Interviewer: The target is a bacterial doubled CXXCH motif domain-containing protein.

Target sequence: MISNINKYSSIIILMIVQFISACSATSRYQILSTFFDGVPNPNEKQIQLQDTIKTDTLVSKTNLKIEDKNTPEFNYHPPYRNRMCSGCHNVLKGNALTKPIPQLCYNCHENITKKNPALHGPVAMGDCQVCHSPHLANNKFLLKRIGRELCLYCHEESDILENKNHFAAEEHGCLDCHDPHSGKDRFLLNE

Starting minibinder: MKYRFYFYRAGSGNPTVIIDVESDAPHVDPEVAQKGLEKFKEYLEQNPELKGDYVFAVELVPD

Backbone model:
Amino acid sequence: MISNINKYSSIIILMIVQFISACSATSRYQILSTFFDGVPNPNEKQIQLQDTIKTDTLVSKTNLKIEDKNTPEFNYHPPYRNRMCSGCHNVLKGNALTKPIPQLCYNCHENITKKNPALHGPVAMGDCQVCHSPHLANNKFLLKRIGRELCLYCHEESDILENKNHFAAEEHGCLDCHDPHSGKDRFLLNE
Amino acid sequence: MKYRFYFYRAGSGNPTVIIDVESDAPHVDPEVAQKGLEKFKEYLEQNPELKGDYVFAVELVPD
Repeated sequence: MISNINKYSSIIILMIVQFISACSATSRYQILSTFFDGVPNPNEKQIQLQDTIKTDTLVSKTNLKIEDKNTPEFNYHPPYRNRMCSGCHNVLKGNALTKPIPQLCYNCHENITKKNPALHGPVAMGDCQVCHSPHLANNKFLLKRIGRELCLYCHEESDILENKNHFAAEEHGCLDCHDPHSGKDRFLLNE
Repeated sequence: MKYRFYFYRAGSGNPTVIIDVESDAPHVDPEVAQKGLEKFKEYLEQNPELKGDYVFAVELVPD
């Protein structure tokens, strides 16, 4: 039994590398939450926003017209806005997804892996929810993050700025030049 | 068909590891991506000094 410790260590290392190599916030959460307590869930902010909306201020006004004075407008995924939960969930099986990601997304969305010969890592893995929230978000296209924060969630800014081709990037956002899904080659430049 | 995986230390323009995968799949799909990641994990197991956080892209290499 003790002589097999090295074999178990190798299996554990392989499992950790597997999840880390995908560079997926969801995959990282699953690995980290197994070994550490208090790891933030990448979807937790949606729950916190709902809790903020359910303050005592709302409860004290039973005939209140909902005021949109200081609350940012959310961008809703149309099936979620229209309460079409069964389009994605099996309500009879604890709201489990009817298909795995990304196949579920492709019921309605074009399969973006067929558009170009080169894919960004998360797209190649089908990890749509690394970047997109499935119900609602503060940002257009249901993005969890925008601007440089979208990219720097995984990419290191200092390593990017050491690339001579990024000299003009001080005046442009990443998406002004890059397609975050796919491209003609590994550089994923916009056409 | 040959699919080439480019694994980068966070944001470098030069890949640290390049892995080629053969597949009959007509485009990159999750199974092709999984094969590439499995080869990369095997490479890191043999080269443990290279372990760390990586990003990657994958492309179909023309004939």

Designer: All structures and binding effects here are computed predictions, not experimental findings.

Interviewer: The first trial makes binder mutations K41M and V58L. Helix residue Lys41 has no lasting target contact, while strand residue Val58 pairs its backbone with target Leu119. Better, worse or the same?

Designer: Worse, by prediction. Leu58 keeps the pairing and reaches target Ala124, and Met41 meets target Ile31 and Phe35. But binder Phe56 loses Ala124, and binder Glu59 loses its hydrogen bond to target Arg186. Leucine may crowd its neighbours.

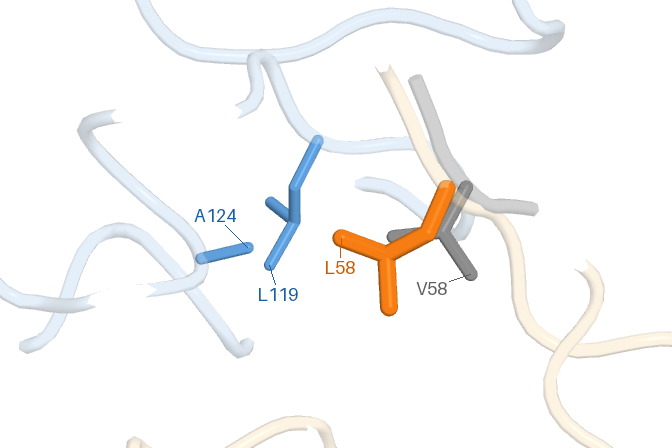
V58L near target Leu119 and Ala124, with the old side chain gray, the new one orange and target residues blue. The close-ups each come from a single predicted structure, whose polar contacts are dashed; the discussion ignores those that don't recur across predictions.

Interviewer: Next come K41A and A57Y. Strand residue Ala57 grazes target Leu119, Gly121 and Arg186. Do they raise binding?

Designer: No, they lower predicted binding. Tyr57 lies against target His120, Arg186 and Leu188, while Ala41 makes little contact. The binder moves, perhaps to accommodate the ring.

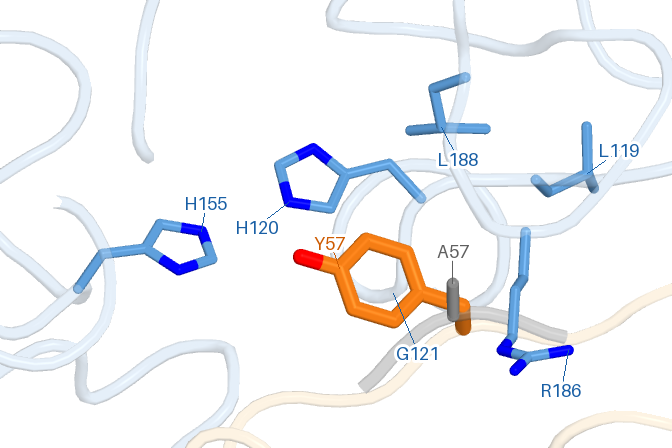
A57Y with target Leu119, His120, Gly121, Arg186 and Leu188.

Interviewer: What would you expect from D29E with V58E? Loop residue Asp29 brushes target Ala124, and Val58 pairs with target Leu119.

Designer: Probably much weaker binding, with no reliable placement of the binder. A charge beside the target's nonpolar Leu119 and Ala124 may be costly.

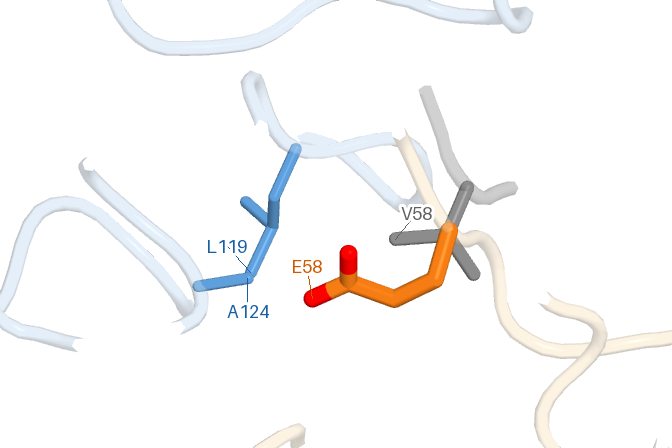
V58E near target Leu119 and Ala124.

Interviewer: Strand residue Tyr6 rests against target Arg186, and helix residue Pro30 skims target Ala124. With Y6R and P30V, is the binder less sticky?

Designer: Yes, far less in the prediction. Val30 meets target Pro102, while Arg6 puts positive charge beside Arg186. Repulsion is a plausible cause, and Glu59 again loses its hydrogen bond there.

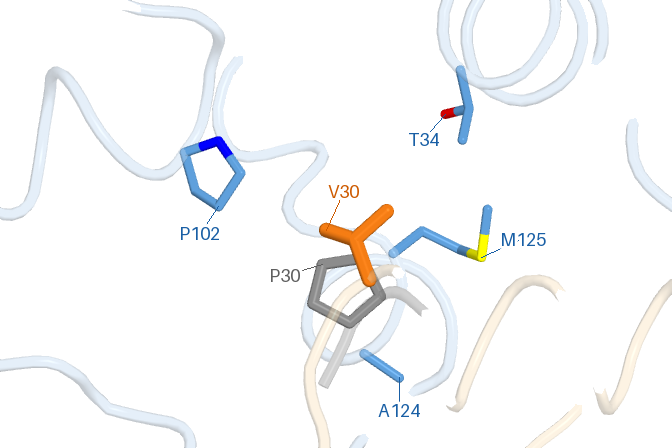
P30V with target Thr34, Pro102, Ala124 and Met125.

Interviewer: Any benefit from D29T with V55Q? Asp29 hardly reaches the target, while strand residue Val55 sits against target Cys154 and His155.

Designer: None; the pair is a predicted liability. Thr29 remains marginal. Gln55 hydrogen-bonds to the Cys154 backbone but gives up valine's packing, which may be worth more.

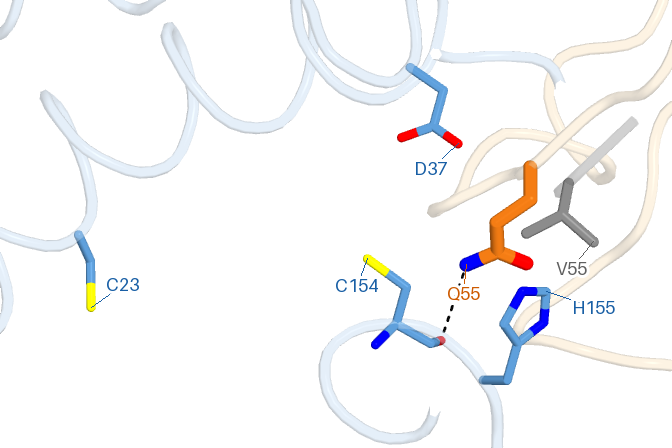
V55Q near target Cys154 and His155.

Interviewer: Strand residue Phe56 pairs with target Gly121 and covers it along with Ala124 and Met125. Would F56Q, with K41R off the interface, destabilise the complex?

Designer: Yes, the predicted loss is large. Arg41 makes no lasting contact. Gln56 keeps the backbone bond but lets go of Ala124 and Met125, suggesting that this patch needs a hydrophobic cover.

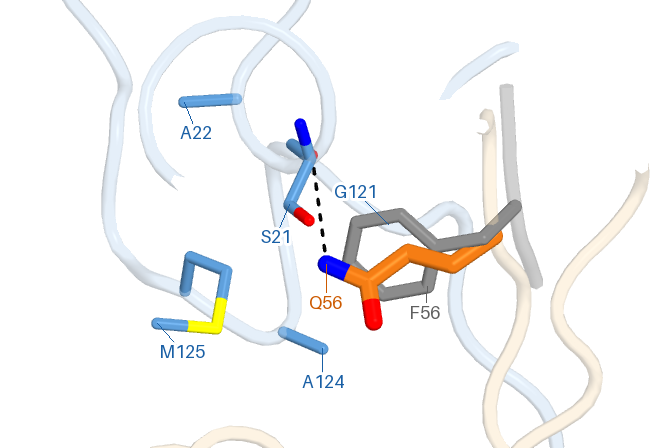
F56Q with target Gly121, Ala124 and Met125.

Interviewer: How do V28T and K41T compare with the baseline? Loop residue Val28 touches target Leu119 and Ala124, and Lys41 is free.

Designer: About the same, as modelled. Thr41 stays free, Thr28 moves to target Thr113 and Lys114, and binder His27 hydrogen-bonds to the backbone of target Thr113 and Asn116. These gains may offset the lost packing.

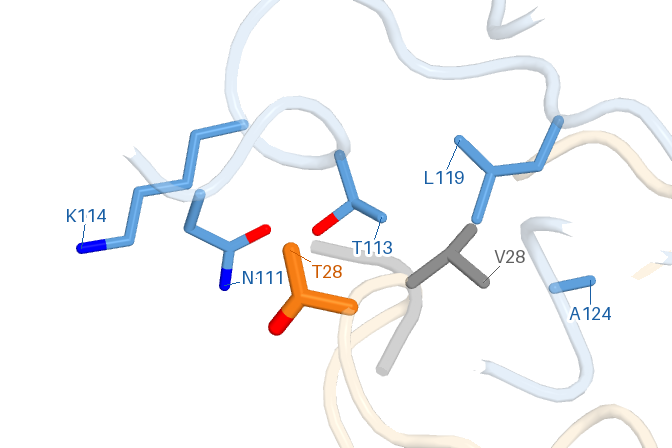
V28T with target Thr113, Lys114, Leu119 and Ala124.

Interviewer: In the helix, Pro30 skims target Ala124 and Leu37 touches target Met125. Do P30D and L37M raise binding?

Designer: They do in the prediction, and both enter the baseline. Asp30 hydrogen-bonds to target Gln103, and flexible Met37 keeps Met125 while reaching target Leu32. Either could explain the gain, which comes despite binder Val28 and Ala33 losing some packing.

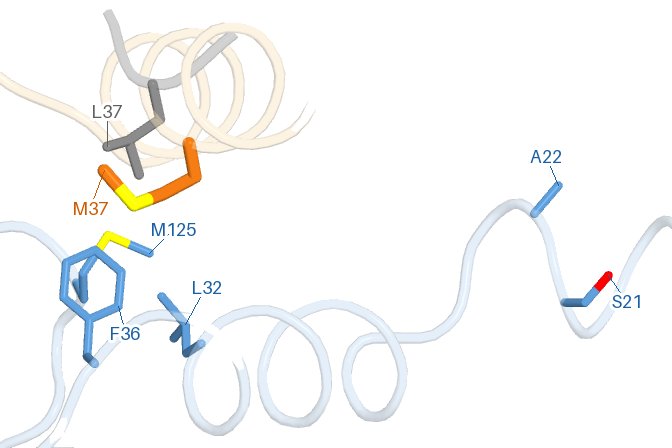
L37M with target Leu32, Phe36 and Met125.

Interviewer: What should A10R and G13S do? Both are in a loop, where Ala10 touches target Glu156 and Gly13 has no steady partner.

Designer: Probably little to predicted binding, so the baseline stays. Arg10 forms a salt bridge with Glu156 and a hydrogen bond to the target's Cys154 backbone, while Ser13 meets target Asp159. The added contacts don't explain the flat result.

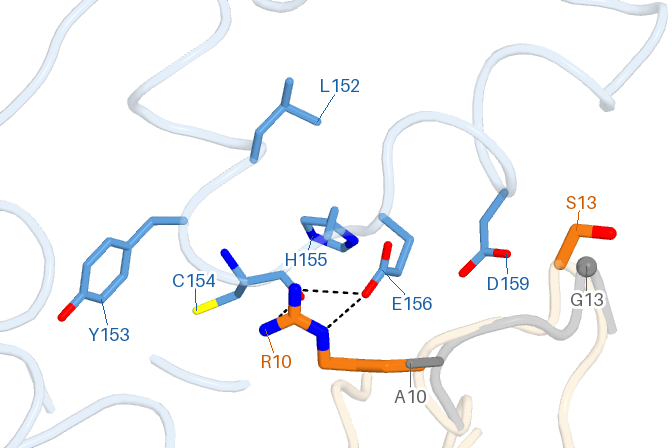
A10R and G13S near target Cys154, Glu156 and Asp159, with the old binder laid onto the new pose.

Interviewer: On the strands, Tyr8 hydrogen-bonds to target Arg186 and Leu60 pairs with target Pro117. Do Y8F and L60M make the binder less sticky?

Designer: Yes, it is predicted to be less sticky. Met60 keeps the pairing and adds packing against Pro117, but Phe8 only brushes Arg186. The missing hydroxyl is a likely cost.

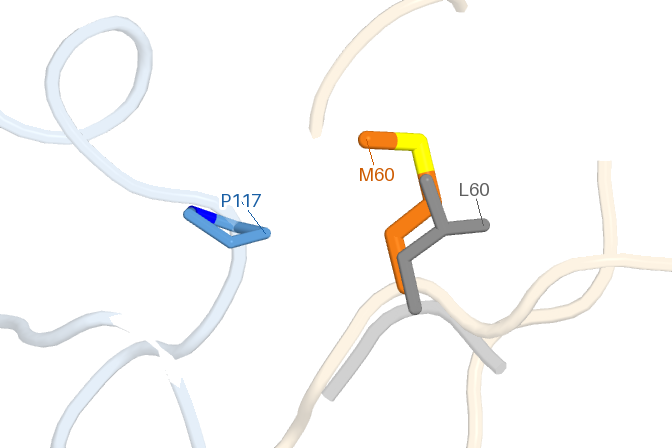
L60M beside target Pro117.

Interviewer: Any benefit from Y8R with E59D? Tyr8 bonds to target Arg186, and strand residue Glu59 bonds to that arginine's backbone while touching target Ala118.

Designer: None; predicted binding falls. Arg8 forms a salt bridge with target Asp159, and the shorter Asp59 keeps Ala118. Both hydrogen bonds to Arg186 disappear, which probably outweighs the new bridge.

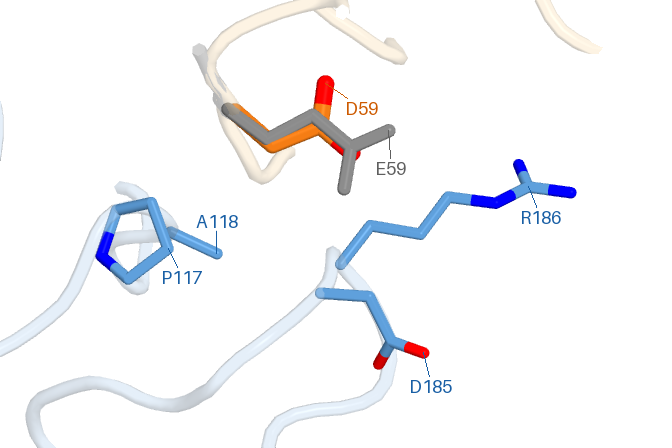
E59D with target Pro117, Ala118, Asp185 and Arg186.

Interviewer: Would F40Y and F56H destabilise the complex? Helix residue Phe40 has no lasting target contact, and Phe56 covers target Gly121, Ala124 and Met125.

Designer: Yes, severely in the model. Tyr40 stays off the target, and His56 retains only Gly121, as glutamine does. A smaller, more polar ring seems a poor substitute.

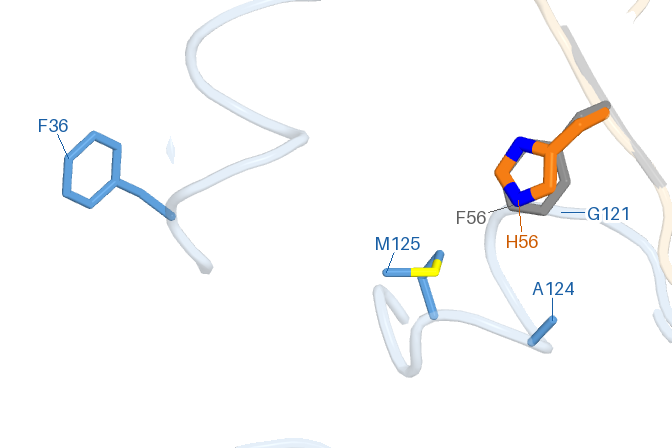
F56H with target Phe36, Gly121, Ala124 and Met125.

Interviewer: Val28 now touches just target Leu119, and Phe56 covers its usual patch. Is V28D with F56Q better, worse or the same?

Designer: Far worse, by prediction, with no dependable binding arrangement. Both swaps put polar groups where hydrophobic ones meet the target, probably undermining that packing.

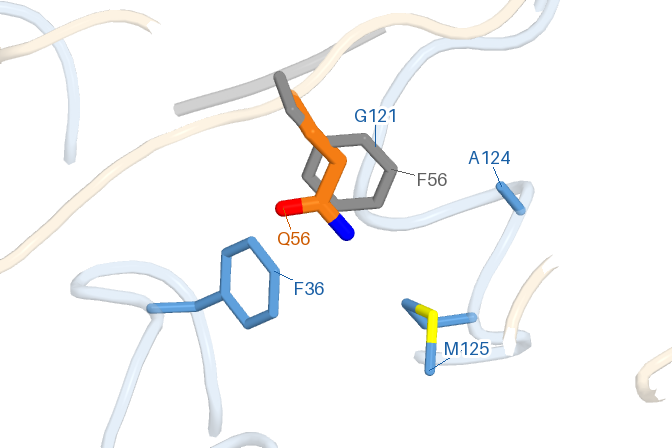
F56Q near target Gly121, Ala124 and Met125, with the variant laid onto the earlier design's pose.

Interviewer: Ala10 touches target Glu156, and Val55 touches target Cys154 and His155. Does A10R with V55L raise binding?

Designer: It does, as computed, and both join the baseline. Arg10 again engages Glu156 and the Cys154 backbone, Leu55 keeps valine's partners, and binder Gly13's backbone bonds to target Glu162. Leucine may fit more snugly, or retaining glycine may let the loop settle; the trials don't separate these explanations.

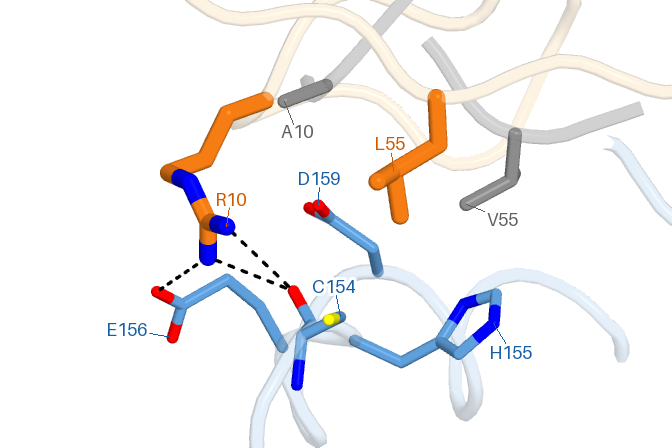
A10R and V55L with target Cys154, His155, Glu156 and Asp159.

Interviewer: What would you expect from Q34R and D53I? Helix residue Gln34 touches target Leu14, while loop residue Asp53 has no steady partner.

Designer: Probably much weaker binding. Neither new residue holds on to the target. The binder moves, Leu55 leaves target Cys154 and His155, and Gly13 loses target Glu162. The mutations may act indirectly by disturbing those contacts.

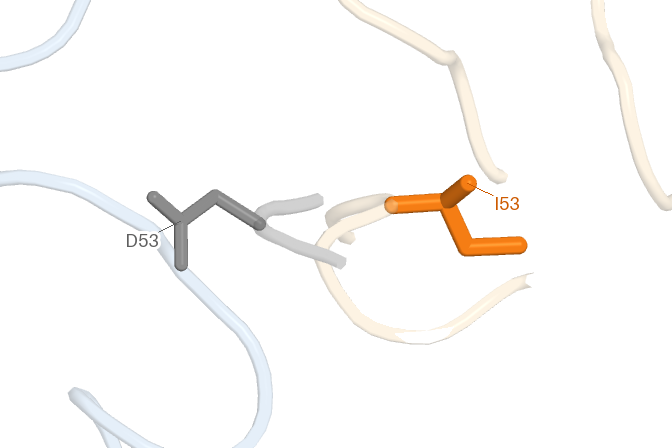
D53I, with the old binder laid onto the new pose and no target residue close enough to draw.

Interviewer: Strand residue Tyr54 makes no lasting target contact, while Glu59 engages target Ala118 and Arg186. With Y54N and E59D, is the binder less sticky?

Designer: Yes, far less by prediction, and its placement becomes uncertain. Aspartate may again fall short of Arg186, and Tyr54 may support the binder's own fold.

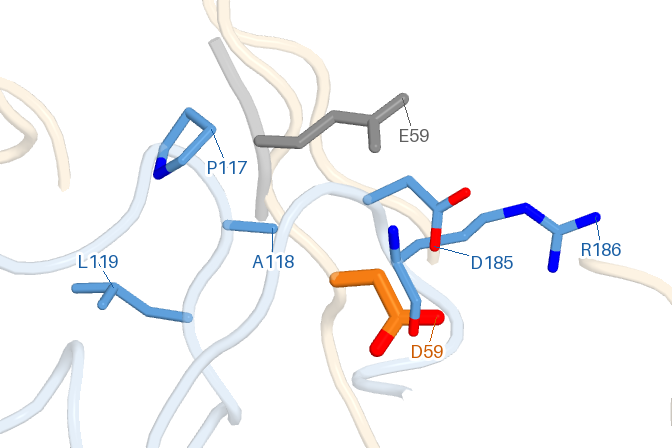
E59D near target Ala118 and Arg186, with the variant laid onto the earlier design's pose.

Interviewer: Which design is best overall?

Designer: The one carrying A10R, P30D, L37M and V55L. It is predicted to bind far better than the start, with a confidently modelled interface.

Final sequence: MKYRFYFYRRGSGNPTVIIDVESDAPHVDDEVAQKGMEKFKEYLEQNPELKGDYLFAVELVPD

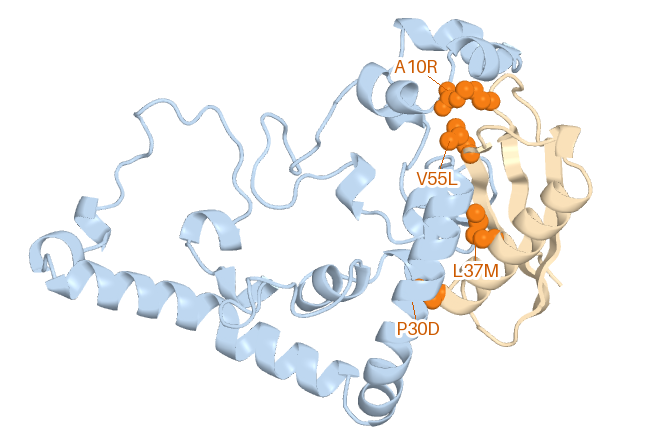
The whole final complex, with the target pale blue, the binder pale orange and side chains that differ from the start as orange spheres.

Interviewer: What does this target want from a binder?

Designer: The predictions favor a strand whose positions 56, 58 and 60 pair with the backbone of target Gly121, Leu119 and Pro117. Along it, they favor phenylalanine at 56 over target Ala124 and Met125, leucine at 55 against target Cys154 and His155, and compact residues at 57 and 58. Binder Tyr6, Tyr8 and Glu59 attend to target Arg186 through a ring, a hydroxyl and a long acidic side chain.

Around that core, the favored design has Arg10 facing target Glu156, a loop backbone bonding to target Asp159 and Glu162, Asp30 reaching target Gln103, and Met37 on target Met125.

Because mutations come in pairs, individual effects remain inferences. Still, the predictions argue against polar residues at binder positions 55 and 56, charge at 58, bulk at 57, and anything that crowds target Arg186 with positive charge or strips away its hydrogen bonds.